Student: How does a small helical protein hold on to a surface that mixes oily side chains with charged ones, when burying the first tends to pay and burying the second without a partner tends to cost? The target is a bacterial cyclic nucleotide-binding domain-containing protein.

Its sequence is: MSLNEEVELLRSIPLFANIEPSKLKLLAFTSERLTFQEGQNVCQQGDIGDAAYLVVDGTADVVIEGPDGGKLTVAQIARNAFVGEIAILCEVPRTATITATSRLDTLRISKDLFFRLVNEFPTMAVEIMRELARRQDATNQQLTEANRRLRELENSAA

The starting minibinder, 69 residues long, is: MSRKEKAKIAVEALRKALEPLMPPEDAEIMLRLFEERYESGFISEERAKEIIKEFREELKEIVEERKKR

Folding the sequences together gives this model.
Amino acid sequence: MSLNEEVELLRSIPLFANIEPSKLKLLAFTSERLTFQEGQNVCQQGDIGDAAYLVVDGTADVVIEGPDGGKLTVAQIARNAFVGEIAILCEVPRTATITATSRLDTLRISKDLFFRLVNEFPTMAVEIMRELARRQDATNQQLTEANRRLRELENSAA
Amino acid sequence: MSRKEKAKIAVEALRKALEPLMPPEDAEIMLRLFEERYESGFISEERAKEIIKEFREELKEIVEERKKR
Repeated sequence: MSLNEEVELLRSIPLFANIEPSKLKLLAFTSERLTFQEGQNVCQQGDIGDAAYLVVDGTADVVIEGPDGGKLTVAQIARNAFVGEIAILCEVPRTATITATSRLDTLRISKDLFFRLVNEFPTMAVEIMRELARRQDATNQQLTEANRRLRELENSAA
Repeated sequence: MSRKEKAKIAVEALRKALEPLMPPEDAEIMLRLFEERYESGFISEERAKEIIKEFREELKEIVEERKKR
């Protein structure tokens, strides 16, 4: 896949939709391209995270192991997903395991590269912060709805 | 030849490809990052040649499109 083809795919991703093509080319050639096969882990819960991943093509599951050892798939991700950013922003262990459910093409954005780009391209940093803020708002809305449904189930149970 | 000297040669090759493609401010930022990653070994000599080739191909494509108009 050529650099120009990868840039066009990146432009289709909402996180990068408002970023200039020249800056997307920079991101593409300074980031690592990784392909995972079905069943391979992109990252594992509990590991130290030093990168985020942008899904260019394919699918994966987000799996969390609870304290009782039970595994729960909490999300399915595909093209356009930007995942693992919490580990590089907050310096915390991976909160979930991400397992490819198909051939999965990703762009690995290291912690060092992310902060280098923020320093060199402030407008790019603003667009990334806006997308992360949008996701936080969506998560808050989902949490509010989940709490409402839980209360309904508690009221319905004998 | 030292890696720093090789990096400067590669940077100048990339600069020539970038100048027609983007504003000078953006090109300089890209060249700085390219040089740093080349010097650190993140970008191999082979990868650097591929990157330069890709930008040269983009330039050729723009020139060919202008000829069709």

Tutor: We can follow that problem through rounds of mutations to the binder, each judged against the best design so far. All structures and outcomes here are computed predictions, not measurements.

Student: If the L33I+E50Q variant were made, would it lose grip on the target?

Tutor: No, its predicted grip stays about the same, so the starting design stays. Leu33 in helix 2 becomes its beta-branched isomer, and Glu50 in helix 3 loses its charge. Neither design is placed reliably on the target, so there are no contacts to compare.

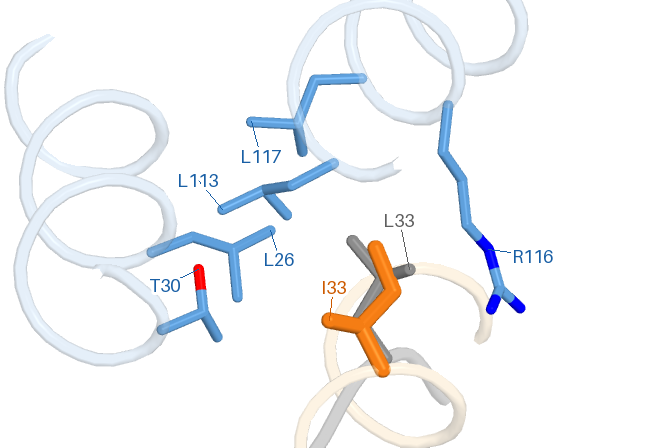
L33I near target Leu26, Thr30 and Arg116, with the old side chain gray, the new one orange and target residues blue. These views use one predicted model apiece and draw its polar contacts as dashes; the text goes by what most predictions agree on, which may be fewer bonds.

Student: Quick check on D26T+R37N: gain, loss, or wash?

Tutor: A predicted loss. Helix 2 trades two charged residues, Asp26 and Arg37, for neutral polar ones. With no dependable binding arrangement before or after, the cause remains open.

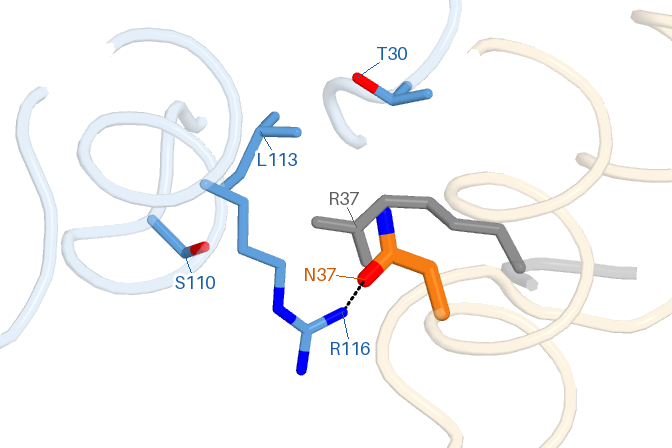
R37N with target Thr30, Leu113 and Arg116.

Student: What is the expected affinity change for I29L+I51W?

Tutor: None to speak of, and neither mutation is kept. Leucine slightly reshapes position 29 in helix 2, while tryptophan adds a bulky ring at 51 in helix 3. The binder still finds no settled position.

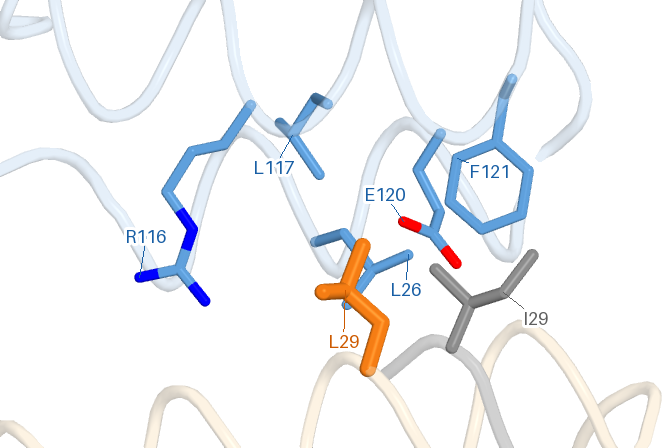
I29L with target Leu117, Glu120 and Phe121.

Student: Does M22P+M30Y make this a weaker binder?

Tutor: Yes, it is predicted to be weaker. Proline restricts the loop backbone at 22, and tyrosine replaces flexible Met30 in helix 2 with a rigid ring. Either could be awkward, but there are no trustworthy contacts to tell us.

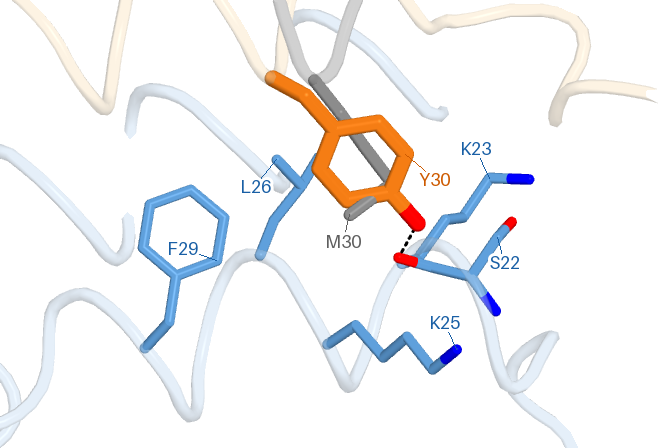
M30Y with target Ser22, Leu26 and Phe29.

Student: If S40K+I51V were the only difference from the best design so far, would binding remain the same?

Tutor: No, it is predicted to increase, and both mutations carry forward. The binder now has a defined placement, with its Val51, one carbon smaller than isoleucine, against target Phe29. That is a natural pairing of nonpolar surfaces. Binder Lys40 in helix 2 has no consistent partner, but it could affect helix stability or overall charge, so valine cannot take sole credit.

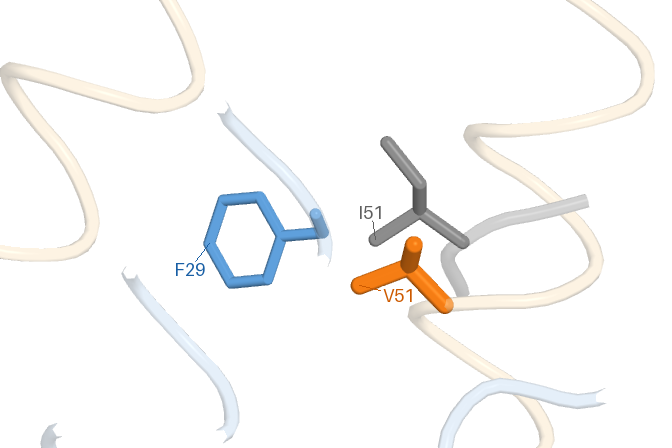
I51V beside target Phe29.

Student: Would R47L+F55H loosen the grip of this new design?

Tutor: Yes, the modelled grip loosens greatly. In helix 3, Arg47 forms a salt bridge with target Glu6, and Phe55 rests against target Lys25 and Phe29. Leucine cannot supply the charge, and histidine offers a smaller, more polar ring. Either loss could explain why the variant no longer docks convincingly.

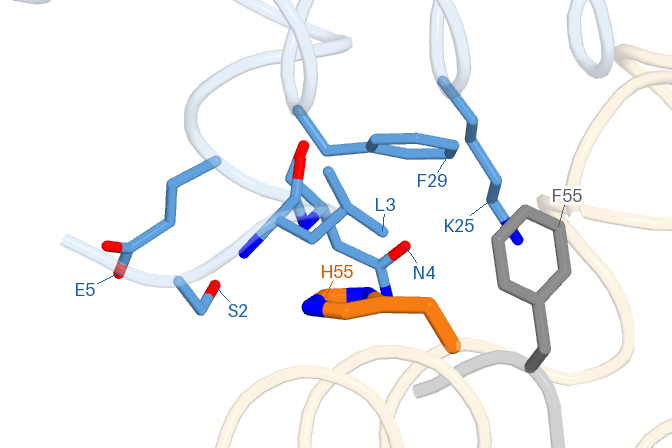
F55H laid onto the earlier design's pose, with target Leu3, Lys25 and Phe29.

Student: And E50L+E58Y: gain, loss, or wash?

Tutor: A computed loss. Binder Glu50 only grazes the target's first three residues, but Glu58, further along helix 3, makes a salt bridge with target Lys25. Leucine and tyrosine remove both charges, and the placement becomes uncertain. The missing bridge is a plausible cause, though this round doesn't isolate it.

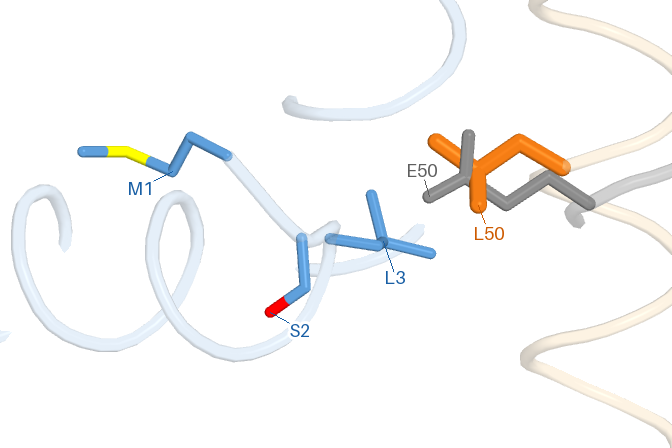
E50L with target Met1, Ser2 and Leu3.

Student: What affinity change is expected from L33I+E50Q now that S40K+I51V is present?

Tutor: An increase, making this the best design so far. Binder Leu33 lies against target Leu26 and Arg116, whereas Ile33 lies against Thr30 and Arg116. Binder Gln50 turns a glancing contact into a hydrogen bond with the backbone of target Met1, perhaps because an amide can donate a hydrogen bond as well as accept one. Elsewhere, binder Arg37 shifts its packing from target Thr30 to Leu113, and binder Ile43 from target Phe29 to Thr30.

This same pair makes no real difference in the starting design, which suggests that such fine adjustments pay only once the binder has a settled position.

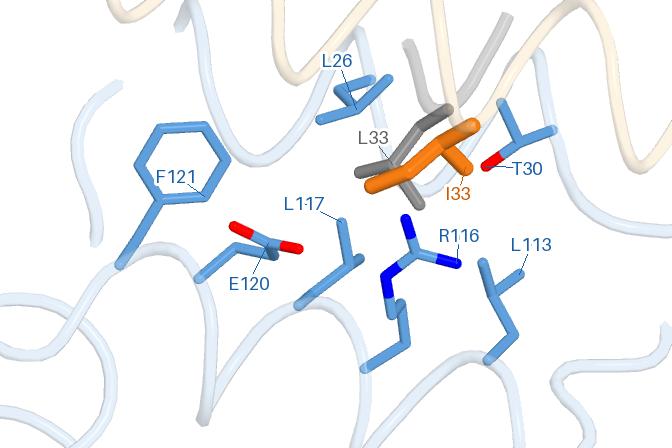
L33I with target Leu26, Thr30, Leu113 and Arg116.

Student: Does M30S+R56Q weaken binding?

Tutor: Yes, predicted binding is far weaker. Binder Met30 touches target Ser22 and Leu26. In the variant the whole binder shifts, and the small, polar Ser30 meets target Leu26 and Thr30. Binder Leu18 gains contact with target Leu26, and binder Met22 with target Ser22 and Lys23, while binder Arg32 escapes the like charge of target Arg116. However, binder Ile29 leaves target Glu120 and Phe121, which may outweigh those gains. Position 56 in helix 3 has no stable target contact either way, but its mutation could still contribute.

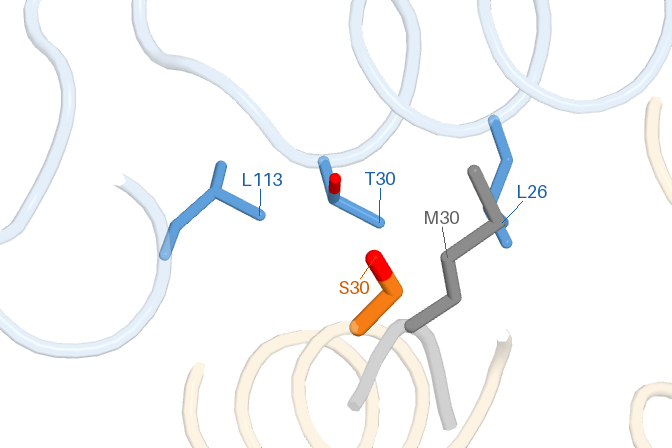
M30S with the old binder laid onto the new pose, showing target Leu26, Thr30 and Leu113.

Student: With M30S+K49R as the only difference from the best design so far, would binding hold steady?

Tutor: No, it is expected to fall steeply. Serine again removes the long side chain that reaches target Ser22 and Leu26, and this time no clear placement emerges. Binder Lys49 in helix 3 has no regular partner, and arginine preserves its charge. It is tempting to blame serine, but neither round tests it alone.

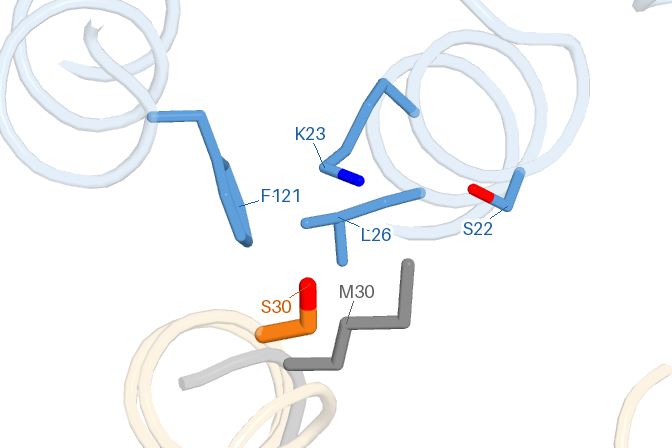
M30S laid onto the earlier design's pose, with target Ser22, Lys23 and Leu26.

Student: Would a V11L+I33F variant lose its hold?

Tutor: Yes, its predicted hold is much looser. Position 11 in helix 1 makes no lasting target contact before or after. Binder Phe33 reaches target Leu26, Leu113, Arg116, Leu117 and Glu120, but gives up isoleucine's contact with Thr30. Binder Ile43 also leaves target Thr30, while binder Arg37 packs there and Arg32 moves away from target Arg116.

Wider contact, then, need not mean a better fit. The ring may disturb its neighbours, or Leu11 may strain the binder's fold; the contacts don't settle it.

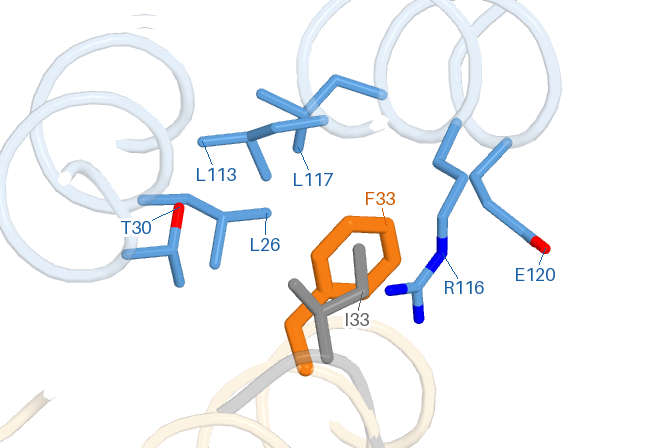
I33F among target Leu26, Thr30, Leu113, Arg116, Leu117 and Glu120.

Student: Is R47L+Q50M a gain, a loss, or a wash?

Tutor: A large predicted loss. Binder Arg47, although close to positively charged target Arg33, bridges to target Glu6 and hydrogen bonds to the backbone of target Ala28. Binder Gln50 bonds to the backbone of target Met1. Two hydrophobic replacements cannot reproduce those polar links, which probably explains why the binder loses its defined position.

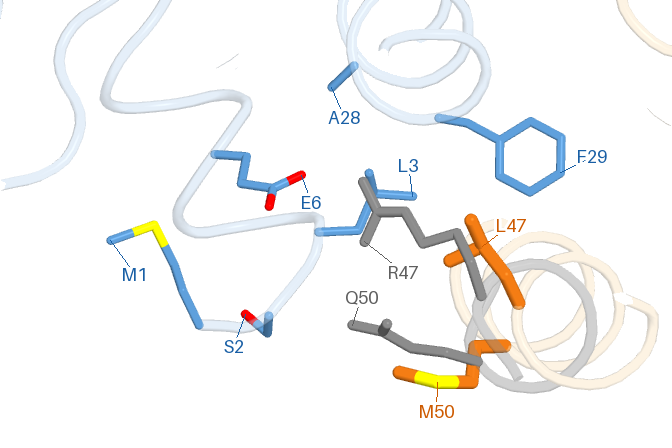
R47L+Q50M with target Met1, Glu6, Ala28 and Phe29.

Student: How is affinity expected to change with E36K+E58M?

Tutor: It drops sharply. Binder Glu36 in helix 2 pairs with target Arg116, and binder Glu58 with target Lys25. Lysine would turn the first attraction into repulsion, and methionine would erase the second. The variant has no reliable placement, consistent with these basic target residues favoring acidic partners.

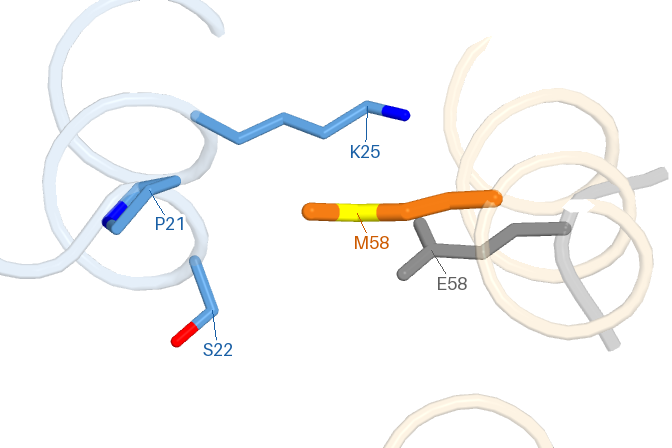
E58M with target Pro21, Ser22 and Lys25.

Student: Is the binder weaker with I29Y+R37M?

Tutor: Yes, far weaker in the prediction. Binder Ile29 sits against target Glu120 and Phe121, where tyrosine may be too large. Binder Arg37 both leans on target Leu113 and hydrogen bonds to the backbone of target Thr30; methionine could mimic the packing but hardly the bond. Both explanations are inferences, since the variant's position is unresolved.

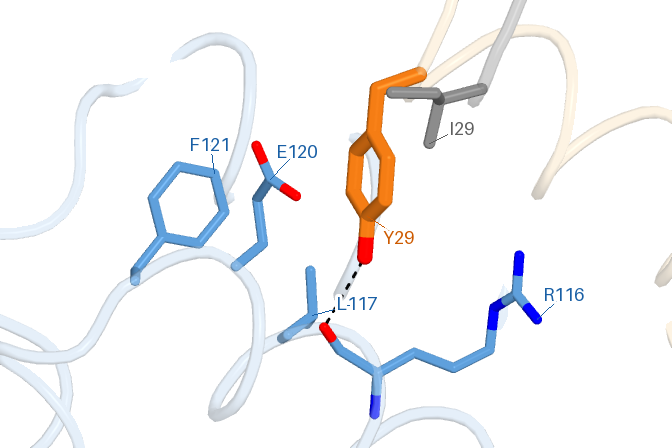
I29Y with target Arg116, Glu120 and Phe121.

Student: If only D26V+F34L changed, would binding stay the same?

Tutor: No, computed binding decreases greatly. In helix 2, Asp26 forms a salt bridge with target Lys23, and Phe34 meets target Phe29. Valine removes the charge and leucine the aromatic ring, and no convincing complex remains. Either change could be responsible.

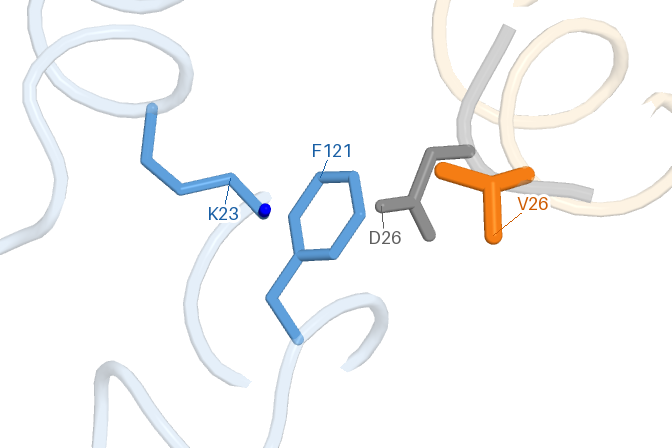
D26V laid onto the earlier design's pose, with target Lys23 and Phe121.

Student: If the P20A+M30S variant were made, would it lose grip?

Tutor: No, its predicted grip tightens greatly, and both mutations are kept. Binder Ser30 retains methionine's contact with target Leu26 but not with Ser22. At position 20 in helix 1, neither proline nor alanine consistently touches the target, so these contacts don't explain the gain.

Alanine restores a backbone hydrogen bond donor and suits a helix, so it may help the binder accommodate serine. Since M30S fares badly with two other partners, its effect may depend on context, or the partners may drive the outcomes.

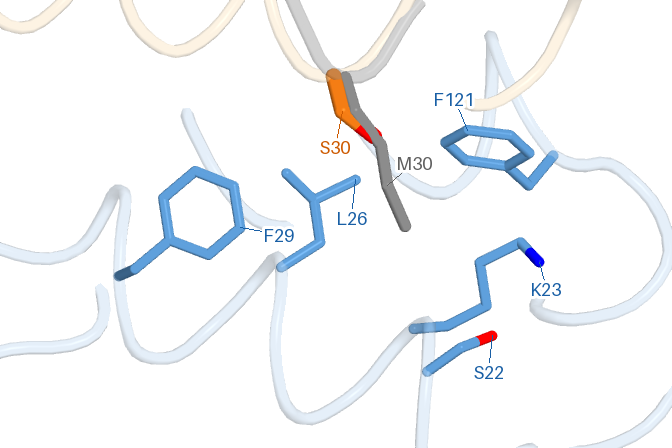
M30S with target Ser22, Leu26 and Phe29.

Student: Which design comes out best overall?

Tutor: The one carrying P20A+M30S+L33I+S40K+E50Q+I51V, which has a confidently modelled interface and is predicted to bind far better than the start.

Its sequence is: MSRKEKAKIAVEALRKALEALMPPEDAEISLRIFEERYEKGFISEERAKQVIKEFREELKEIVEERKKR

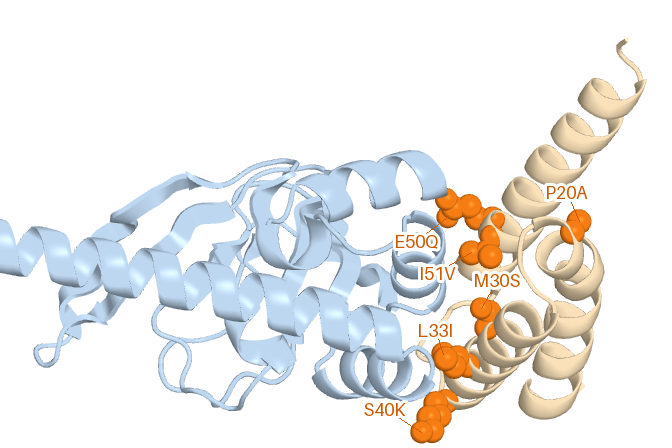
The whole final complex, with the target pale blue, the binder pale orange and side chains that differ from the start as orange spheres.

Student: So what does this target want from a binder?

Tutor: The predictions favor a nonpolar centre built mainly from helices 2 and 3. Binder Phe34, Val51 and Phe55 gather around target Phe29, the latter two also touching target Leu3. Binder Ile33 and loop residue Ile43 cover target Thr30, and binder Ile29 meets target Phe121.

Around that centre they favor matched charges: binder Asp26, Glu36 and Glu58 facing target Lys23, Arg116 and Lys25 respectively, and binder Arg47 facing target Glu6. Binder Arg37, Arg47 and Gln50 add hydrogen bonds to the target's backbone. Serine at binder position 30 is favored only alongside Ala20, among the pairings tried.

They disfavor removing or reversing those charges, making the hydrogen bonding side chains oily, shrinking the binder's Phe34 or Phe55, and putting aromatic rings at its positions 29 or 33. Because the mutations all come in pairs, each single-position preference remains an inference.